The starting design was a nanobody directed at a DUF2922 domain-containing protein from Bacillales. All structures and binding effects here are computational predictions, with no experimental measurements behind them.

Target sequence: MAKTLELNFMTETGKVSRLAIDNPKEPIDQAVVKQSMEQIIASNAFHSPNGNYTAVESARVIERNVTDYEIV

Starting nanobody sequence: QVQLVESGGGVVQPGRSLRLSCAASGSISNIKIMGWYRQAPGKQRELVASIYSRNGGTNYADSVKGRFTISRDNSKNTMYLQMNSLKPEDTAVYYCYAYKLISSDPDYQRLESYWGQGTQVTVSS

Here is the predicted structure of the unmutated complex.
Amino acid sequence: MAKTLELNFMTETGKVSRLAIDNPKEPIDQAVVKQSMEQIIASNAFHSPNGNYTAVESARVIERNVTDYEIV
Amino acid sequence: QVQLVESGGGVVQPGRSLRLSCAASGSISNIKIMGWYRQAPGKQRELVASIYSRNGGTNYADSVKGRFTISRDNSKNTMYLQMNSLKPEDTAVYYCYAYKLISSDPDYQRLESYWGQGTQVTVSS
């Protein structure tokens, strides 16, 4: 099953910017996710139109399941 | 598609050093983050060190600060982890990881994750 880990960051303008990680390493641990987001903020390694990331906003896992039906 | 191959693990006595290598190959442009995590049996995965392509910045877990150094040789597409003053609590499988940018939308950047197969480090008397 395909999963995406969406990371939402506050930016310098106060708008939210998103990083999505496709096929993240499982199991996904909340404490590890928070640590990773804080390190990404401290790195200033990602640019957005609204400036550098300043704080963790939220994170979520999106899992997509598809069932195909043959319509004859 | 990115392949990551770790090497340099082994069995060493406390106080000794090891150097881990992670060679990256394939479609390696736009790798934004590389680093190491480790996992000991029965423990949660620990992010050990990261290196960032934009500014060459690094981060370390508190448990390894001052003892471990992450670096990257862009000419060889290889990342290194120098592990000094090794302790029994450093015993774990060490995994190289990389996040590659696959979308250019600056407000919704998408990264694909890649992981090596791991290399065992054992620190014991």

Residues are numbered sequentially along each chain, without an antibody numbering scheme. The binder's CDR3 lay along the target strand from Arg18 to Asp22, pairing with it through backbone hydrogen bonds. CDR1 rested on target Ile40 and Phe46, while CDR2 met the helix carrying Gln39 and Ser43 and the loop beyond it. Binder framework residues Arg45 and Trp115 lay against target Lys25.

## Variant 1: Tyr52Ile, Arg110Glu, Leu111Gly

Together, Tyr52Ile in CDR2 and Arg110Glu and Leu111Gly in CDR3 ranked worse than the starting design and were dropped. Binder Tyr52 had rested on target Ser43 and Ala45, Arg110 had formed a salt bridge with target Asp22, and Leu111 had packed against target Leu19, Ile21 and Phe46. The variant could not be placed reliably. Glutamate might repel Asp22 and glycine might loosen the strand, but the effects could not be separated.

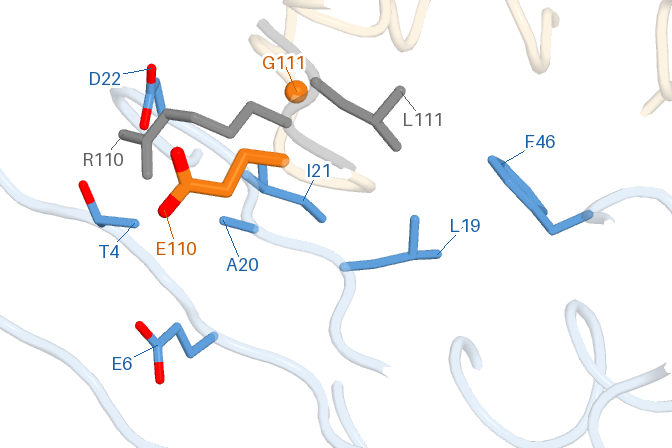
Leu111Gly and Arg110Glu laid onto the earlier pose near target Leu19, Ile21, Asp22 and Phe46, with old side chains gray, new ones orange and target residues blue. In every panel, a dashed line is a polar contact in that particular model; the discussion ignores those that don't recur across predictions.

## Variant 2: Leu111Tyr

Leu111Tyr, in CDR3, ranked about level with the start and was not kept. Like leucine, the tyrosine covered target Leu19, Ile21 and Phe46 and made backbone hydrogen bonds with Ala20 and Asp22. This hydrophobic patch apparently had room for a ring without rewarding it.

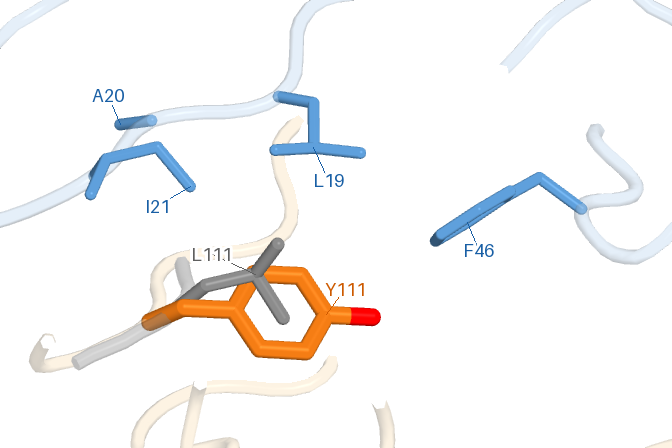
Leu111Tyr with target Leu19, Ala20, Ile21 and Phe46.

## Variant 3: Ser50Asn

No real change in affinity was expected from Ser50Asn in CDR2, so serine stayed. Both polar side chains only grazed target Gln39, and the longer one found no new partner.

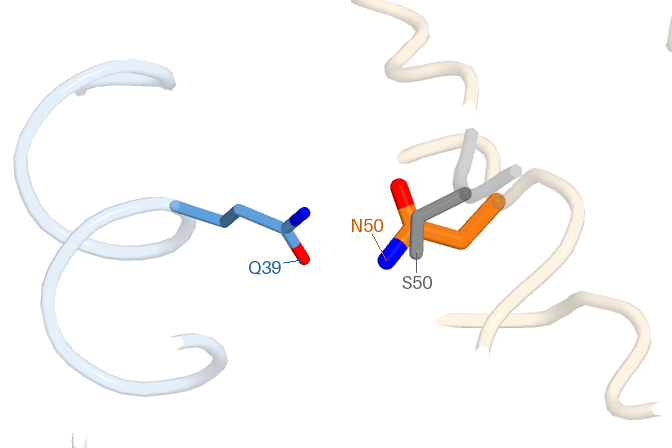
Ser50Asn beside target Gln39.

## Variant 4: Tyr99Ile

With Tyr99Ile in CDR3, the ranking hardly moved, and the edit was set aside. Tyrosine had leaned on target Ile21, whereas isoleucine made no lasting contact. Binder Ser50 and Tyr97 gained hydrogen bonds to target Gln39 while other CDR2 contacts were lost, so gains and losses may have balanced.

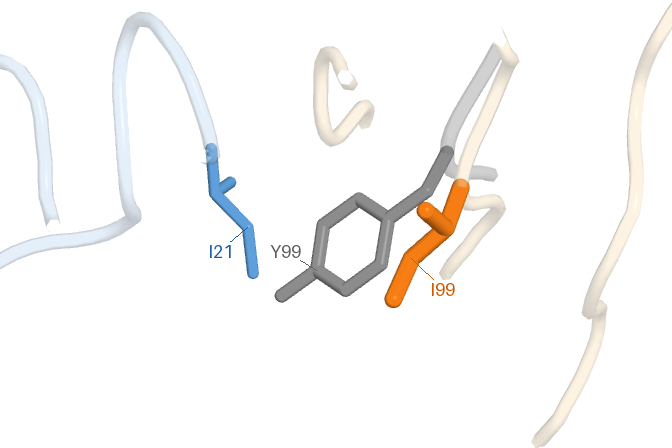
Tyr99Ile near target Ile21.

## Variant 5: Arg110His

Arg110His left the expected affinity about the same and was not adopted. The salt bridge from this CDR3 position to target Asp22 gave way to a hydrogen bond, and histidine packed against both Asp22 and Ala20. A polar partner for the aspartate seemed sufficient, even without a full positive charge.

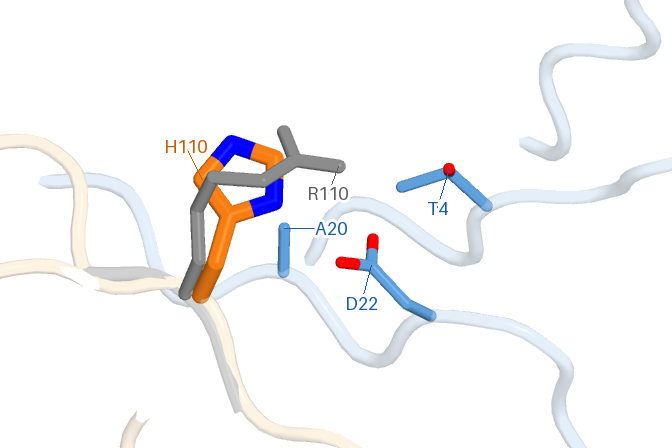
Arg110His with target Thr4, Ala20 and Asp22.

## Variant 6: Arg54Met

The CDR2 edit Arg54Met ranked neither better nor worse, and the starting design remained in place. Methionine preserved the packing on target Ala45 and His47 but lost arginine's hydrogen bond to the backbone of target Asn44. That bond probably contributed little.

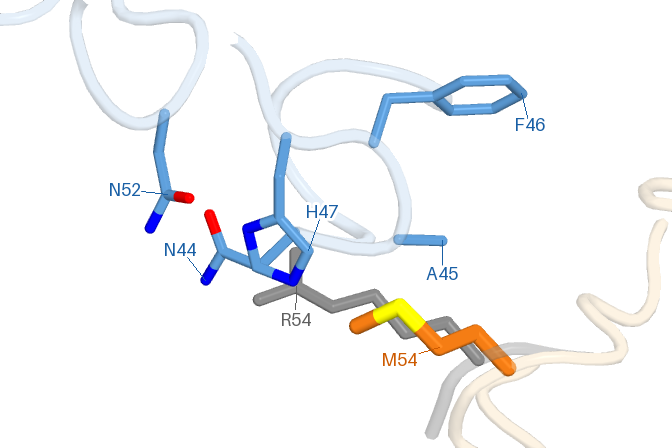
Arg54Met with target Asn44, Ala45 and His47.

## Variant 7: Asp107Tyr

Asp107Tyr, in CDR3, was expected to enhance affinity, and this variant became the best design so far. The backbone hydrogen bond with target Arg18 persisted, and the new ring packed against target Pro49, which aspartate had not done. Aromatic rings sit well on proline, a plausible source of the gain. Contacts also shifted elsewhere, with binder Tyr37 and Leu47 gaining hydrogen bonds to target Ser36 and Gln35.

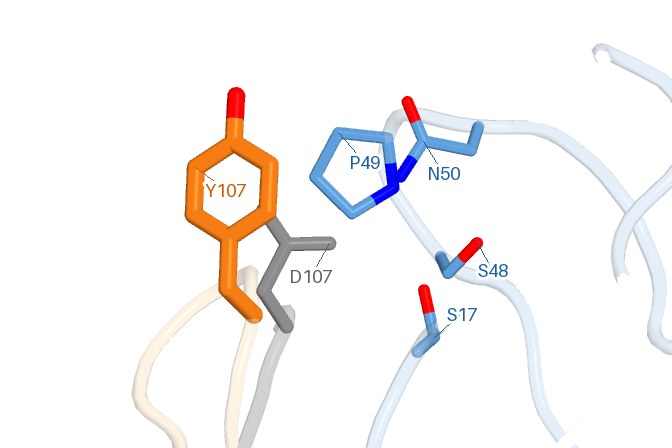
Asp107Tyr beside target Ser48, Pro49 and Asn50.

## Variant 8: Gln109Pro

Adding Gln109Pro ranked better than Asp107Tyr alone, and both edits were carried forward. Glutamine at this CDR3 position had made backbone hydrogen bonds with target Arg18 and Ala20. Proline, which has no amide hydrogen, gave up the Arg18 bond but kept the one with Ala20 and packed against target Leu19. The nonpolar contact and a stiffer loop may have outweighed the loss.

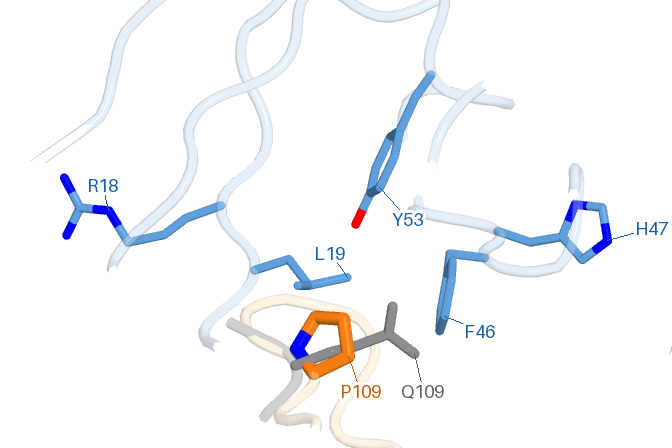
Gln109Pro with target Arg18, Leu19, Phe46 and His47.

## Variant 9: Leu111Tyr

Tried on the updated design, Leu111Tyr again ranked about the same, and leucine was retained. Leucine now touched target Ile40 as well as Leu19, Ile21 and Phe46. Tyrosine lost both isoleucine contacts but preserved the backbone pairing with target Ala20 and Asp22, which suggests that the exact side-chain fit mattered little.

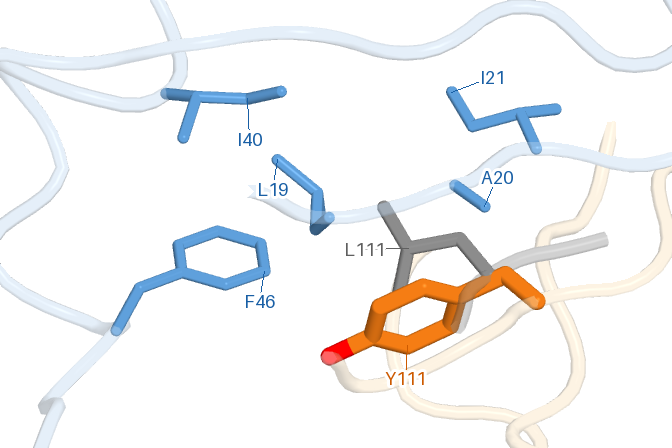
Leu111Tyr among target Leu19, Ile21, Ile40 and Phe46.

## Variant 10: Tyr108Gln

A reduction in affinity was expected from Tyr108Gln, which was rejected. The CDR3 tyrosine had lain across target Glu6, Arg18, Leu19 and Ala20 and hydrogen bonded to Glu6. Glutamine held no stable contact with the target. Although it can also form hydrogen bonds, it probably lacked the reach and flat surface needed to cover these strands.

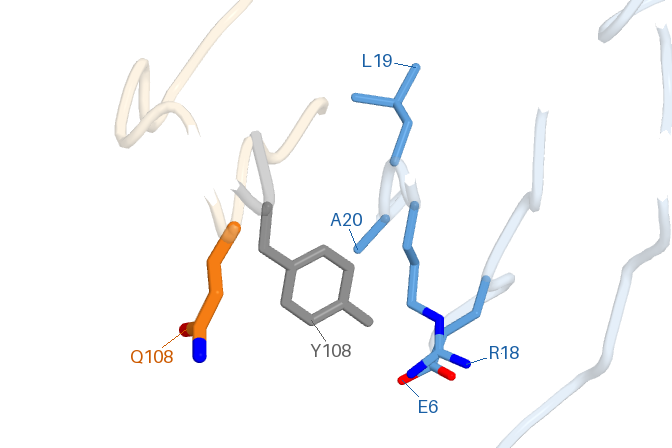
Tyr108Gln with target Glu6, Arg18, Leu19 and Ala20.

## Variant 11: Tyr52Thr, Asn55Ser, Arg110Leu

The combination of Tyr52Thr, Asn55Ser and Arg110Leu ranked far worse than the best design so far and was discarded. In CDR2, Tyr52 had hydrogen bonded to target Gln39 and packed on Ala42 and Ser43, while Asn55 only brushed target Ser43. In CDR3, Arg110 had supplied the salt bridge to target Asp22. No dependable pose emerged. Leucine cannot offer Asp22 a polar partner, which may have hurt, though the CDR2 edits could also have been responsible.

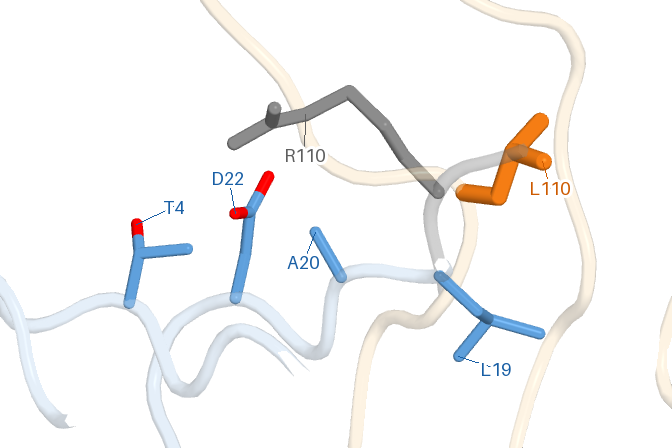
Arg110Leu laid onto the earlier pose near target Thr4, Ala20 and Asp22.

## Variant 12: Ser113Ile

Ser113Ile, near the end of CDR3, was expected to reduce affinity greatly and was not kept. Serine had hydrogen bonded with the backbone of target Asp22 and Asn23. Isoleucine lost these bonds and packed on target Ile21 instead. Binder Arg45 also lost its hydrogen bonds to the target backbone from Lys25 to Pro27 and sat near the like charge of Lys25. The bulky, branched side chain probably pried this end of the interface apart.

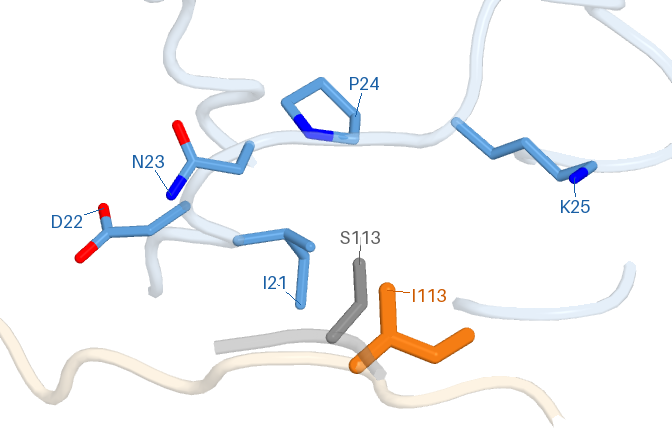
Ser113Ile with target Ile21, Asp22, Asn23 and Lys25.

## Variant 13: Tyr107His

Tyr107His ranked on a par with the best design so far, so tyrosine stayed. Histidine packed on target Pro49 as tyrosine had, consistent with a ring being the useful feature at this CDR3 position.

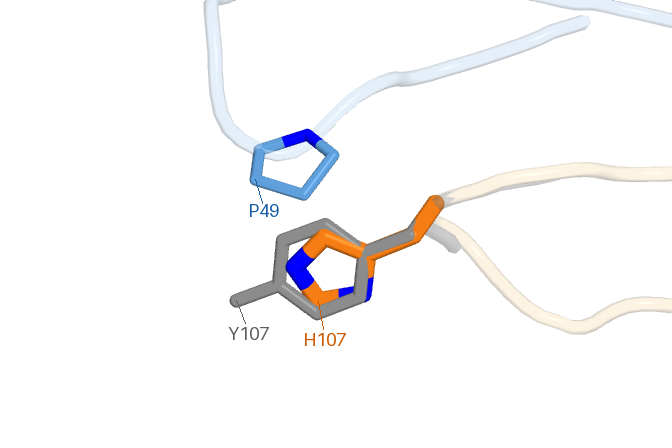
Tyr107His against target Pro49.

## Variant 14: Tyr52Ile

On its own, Tyr52Ile made little difference to the ranking and was left out. The CDR2 residue lost its hydrogen bond to target Gln39 and its contact with Ala42, settling on Ser43 and Ala45. A smaller hydrophobic side chain seemed adequate here. This points toward the CDR3 edits as the trouble in variant 1, although the parent design differed.

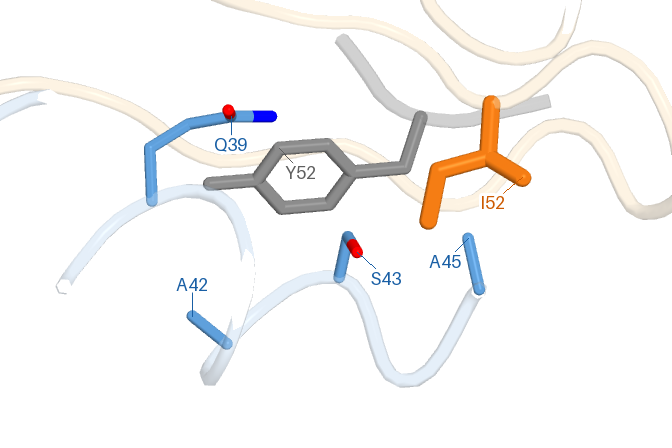
Tyr52Ile with target Gln39, Ala42, Ser43 and Ala45.

## Variant 15: Ile33Gln

The CDR1 edit Ile33Gln ranked worse and was dropped. Isoleucine had packed against target Ile40 and Ser43, whereas glutamine only skimmed target Ile40 and Phe46. A flexible, polar side chain was probably a poor match for this largely hydrophobic spot.

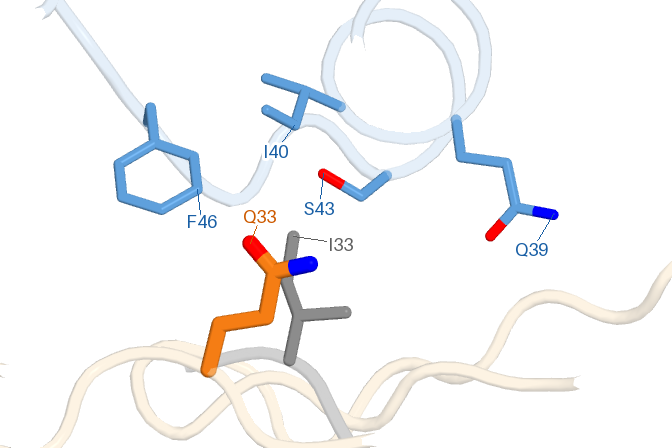
Ile33Gln near target Ile40, Ser43 and Phe46.

## Variant 16: Ser50Gly, Leu111Gln, Ser113Ala

Ser50Gly, Leu111Gln and Ser113Ala together were expected to reduce affinity sharply, and the set was rejected. Gly50 lost the hydrogen bond that serine now made to target Gln39. Gln111 kept the backbone pairing and touched target Ile21 and Phe46, but no longer Leu19 or Ile40. Ala113 held the backbone bond with target Asp22 and lost the bond to Asn23. Placing a polar amide in the hydrophobic patch was a plausible cost, but no edit was isolated.

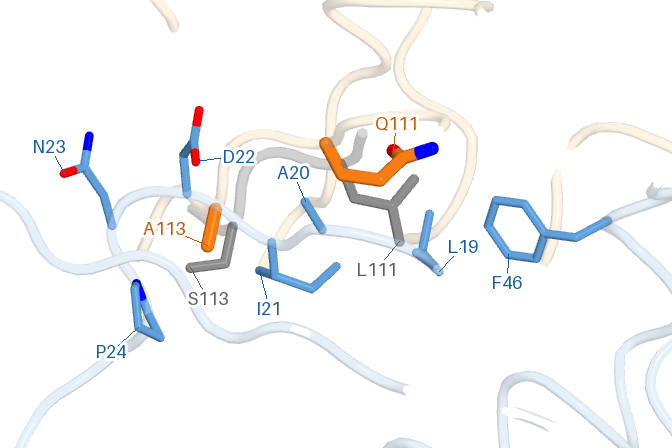
Leu111Gln and Ser113Ala with target Leu19, Ile21, Asp22, Asn23 and Phe46.

## Variant 17: Leu111Ala

Expected affinity was essentially unchanged by Leu111Ala, which was not adopted. Alanine lost the packing on target Leu19, Ile21 and Ile40 but still touched Phe46 and paired with the backbone of Ala20 and Asp22. This CDR3 position seemed to depend more on its backbone than on side-chain size, so lost packing alone was unlikely to explain variant 16.

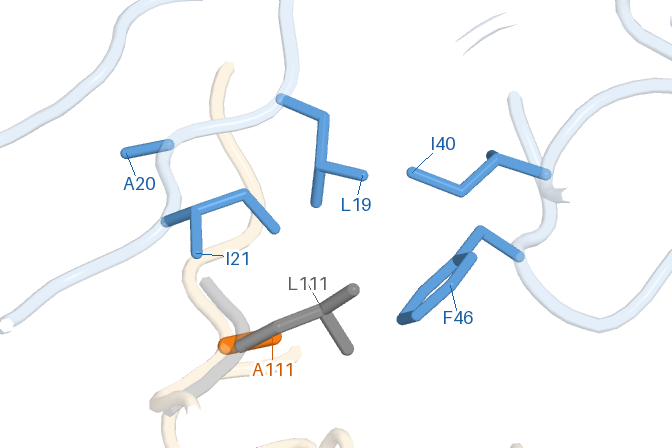
Leu111Ala among target Leu19, Ile21, Ile40 and Phe46.

## Variant 18: Tyr52Val, Glu112Ile, Ser113Ala

Tyr52Val, Glu112Ile and Ser113Ala jointly ranked better than the best design so far, and all were kept. Val52 gave up tyrosine's hydrogen bond to target Gln39 and rested on Ser43 and Ala45. In CDR3, Ile112 traded glutamate's hydrogen bond to target Asn23 for packing on Asp22, and Ala113 hydrogen bonded through its backbone to both. Binder Trp115 also gained a bond to the backbone of target Asn23. Removing a negative charge near Asp22 may have helped, but no single edit could be credited.

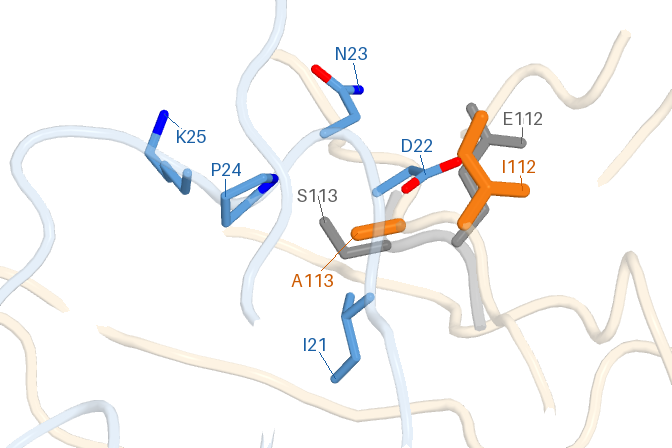
Ser113Ala and Glu112Ile with target Ile21, Asp22, Asn23 and Pro24.

## The final design

Variant 18 was the best design overall, carrying Tyr52Val, Asp107Tyr, Gln109Pro, Glu112Ile and Ser113Ala. It ranked far better than the start, and its interface was predicted with confidence.

Final nanobody sequence: QVQLVESGGGVVQPGRSLRLSCAASGSISNIKIMGWYRQAPGKQRELVASIVSRNGGTNYADSVKGRFTISRDNSKNTMYLQMNSLKPEDTAVYYCYAYKLISSDPYYPRLIAYWGQGTQVTVSS

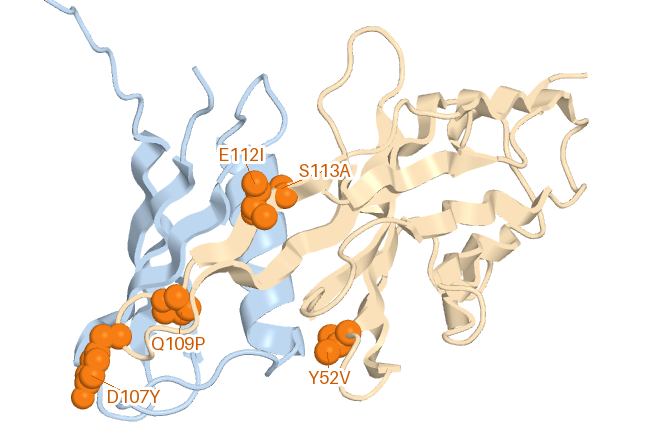
The final complex, with the target pale blue, the binder pale orange and side chains that differ from the start shown as orange spheres.

## What this target wants from a binder

The predictions favored a CDR3 that paired with the target strand, with binder positions 109, 111 and 113 making backbone hydrogen bonds to target Ala20, Asp22 and Asn23. Along it, they favored tyrosine or histidine at 107 against target Pro49, tyrosine at 108 reaching target Glu6, and proline at 109 against target Leu19. Arginine or histidine suited position 110 beside target Asp22. Position 111 accepted leucine, tyrosine or alanine, while 113 suited a small residue, serine or alanine. Outside CDR3, isoleucine was preferred to glutamine at binder position 33, near target Ile40 and Phe46. Binder Val52 and Ile112 were supported only in combination with Ala113, and the single edits tried at 50, 52, 54 and 99 made little difference.

The predictions argued most clearly against bulky isoleucine at binder position 113 and against glutamine at 108 or 33. Glutamate or leucine at 110, and glycine or glutamine at 111, also called for caution, though they appeared only in combinations that ranked worse.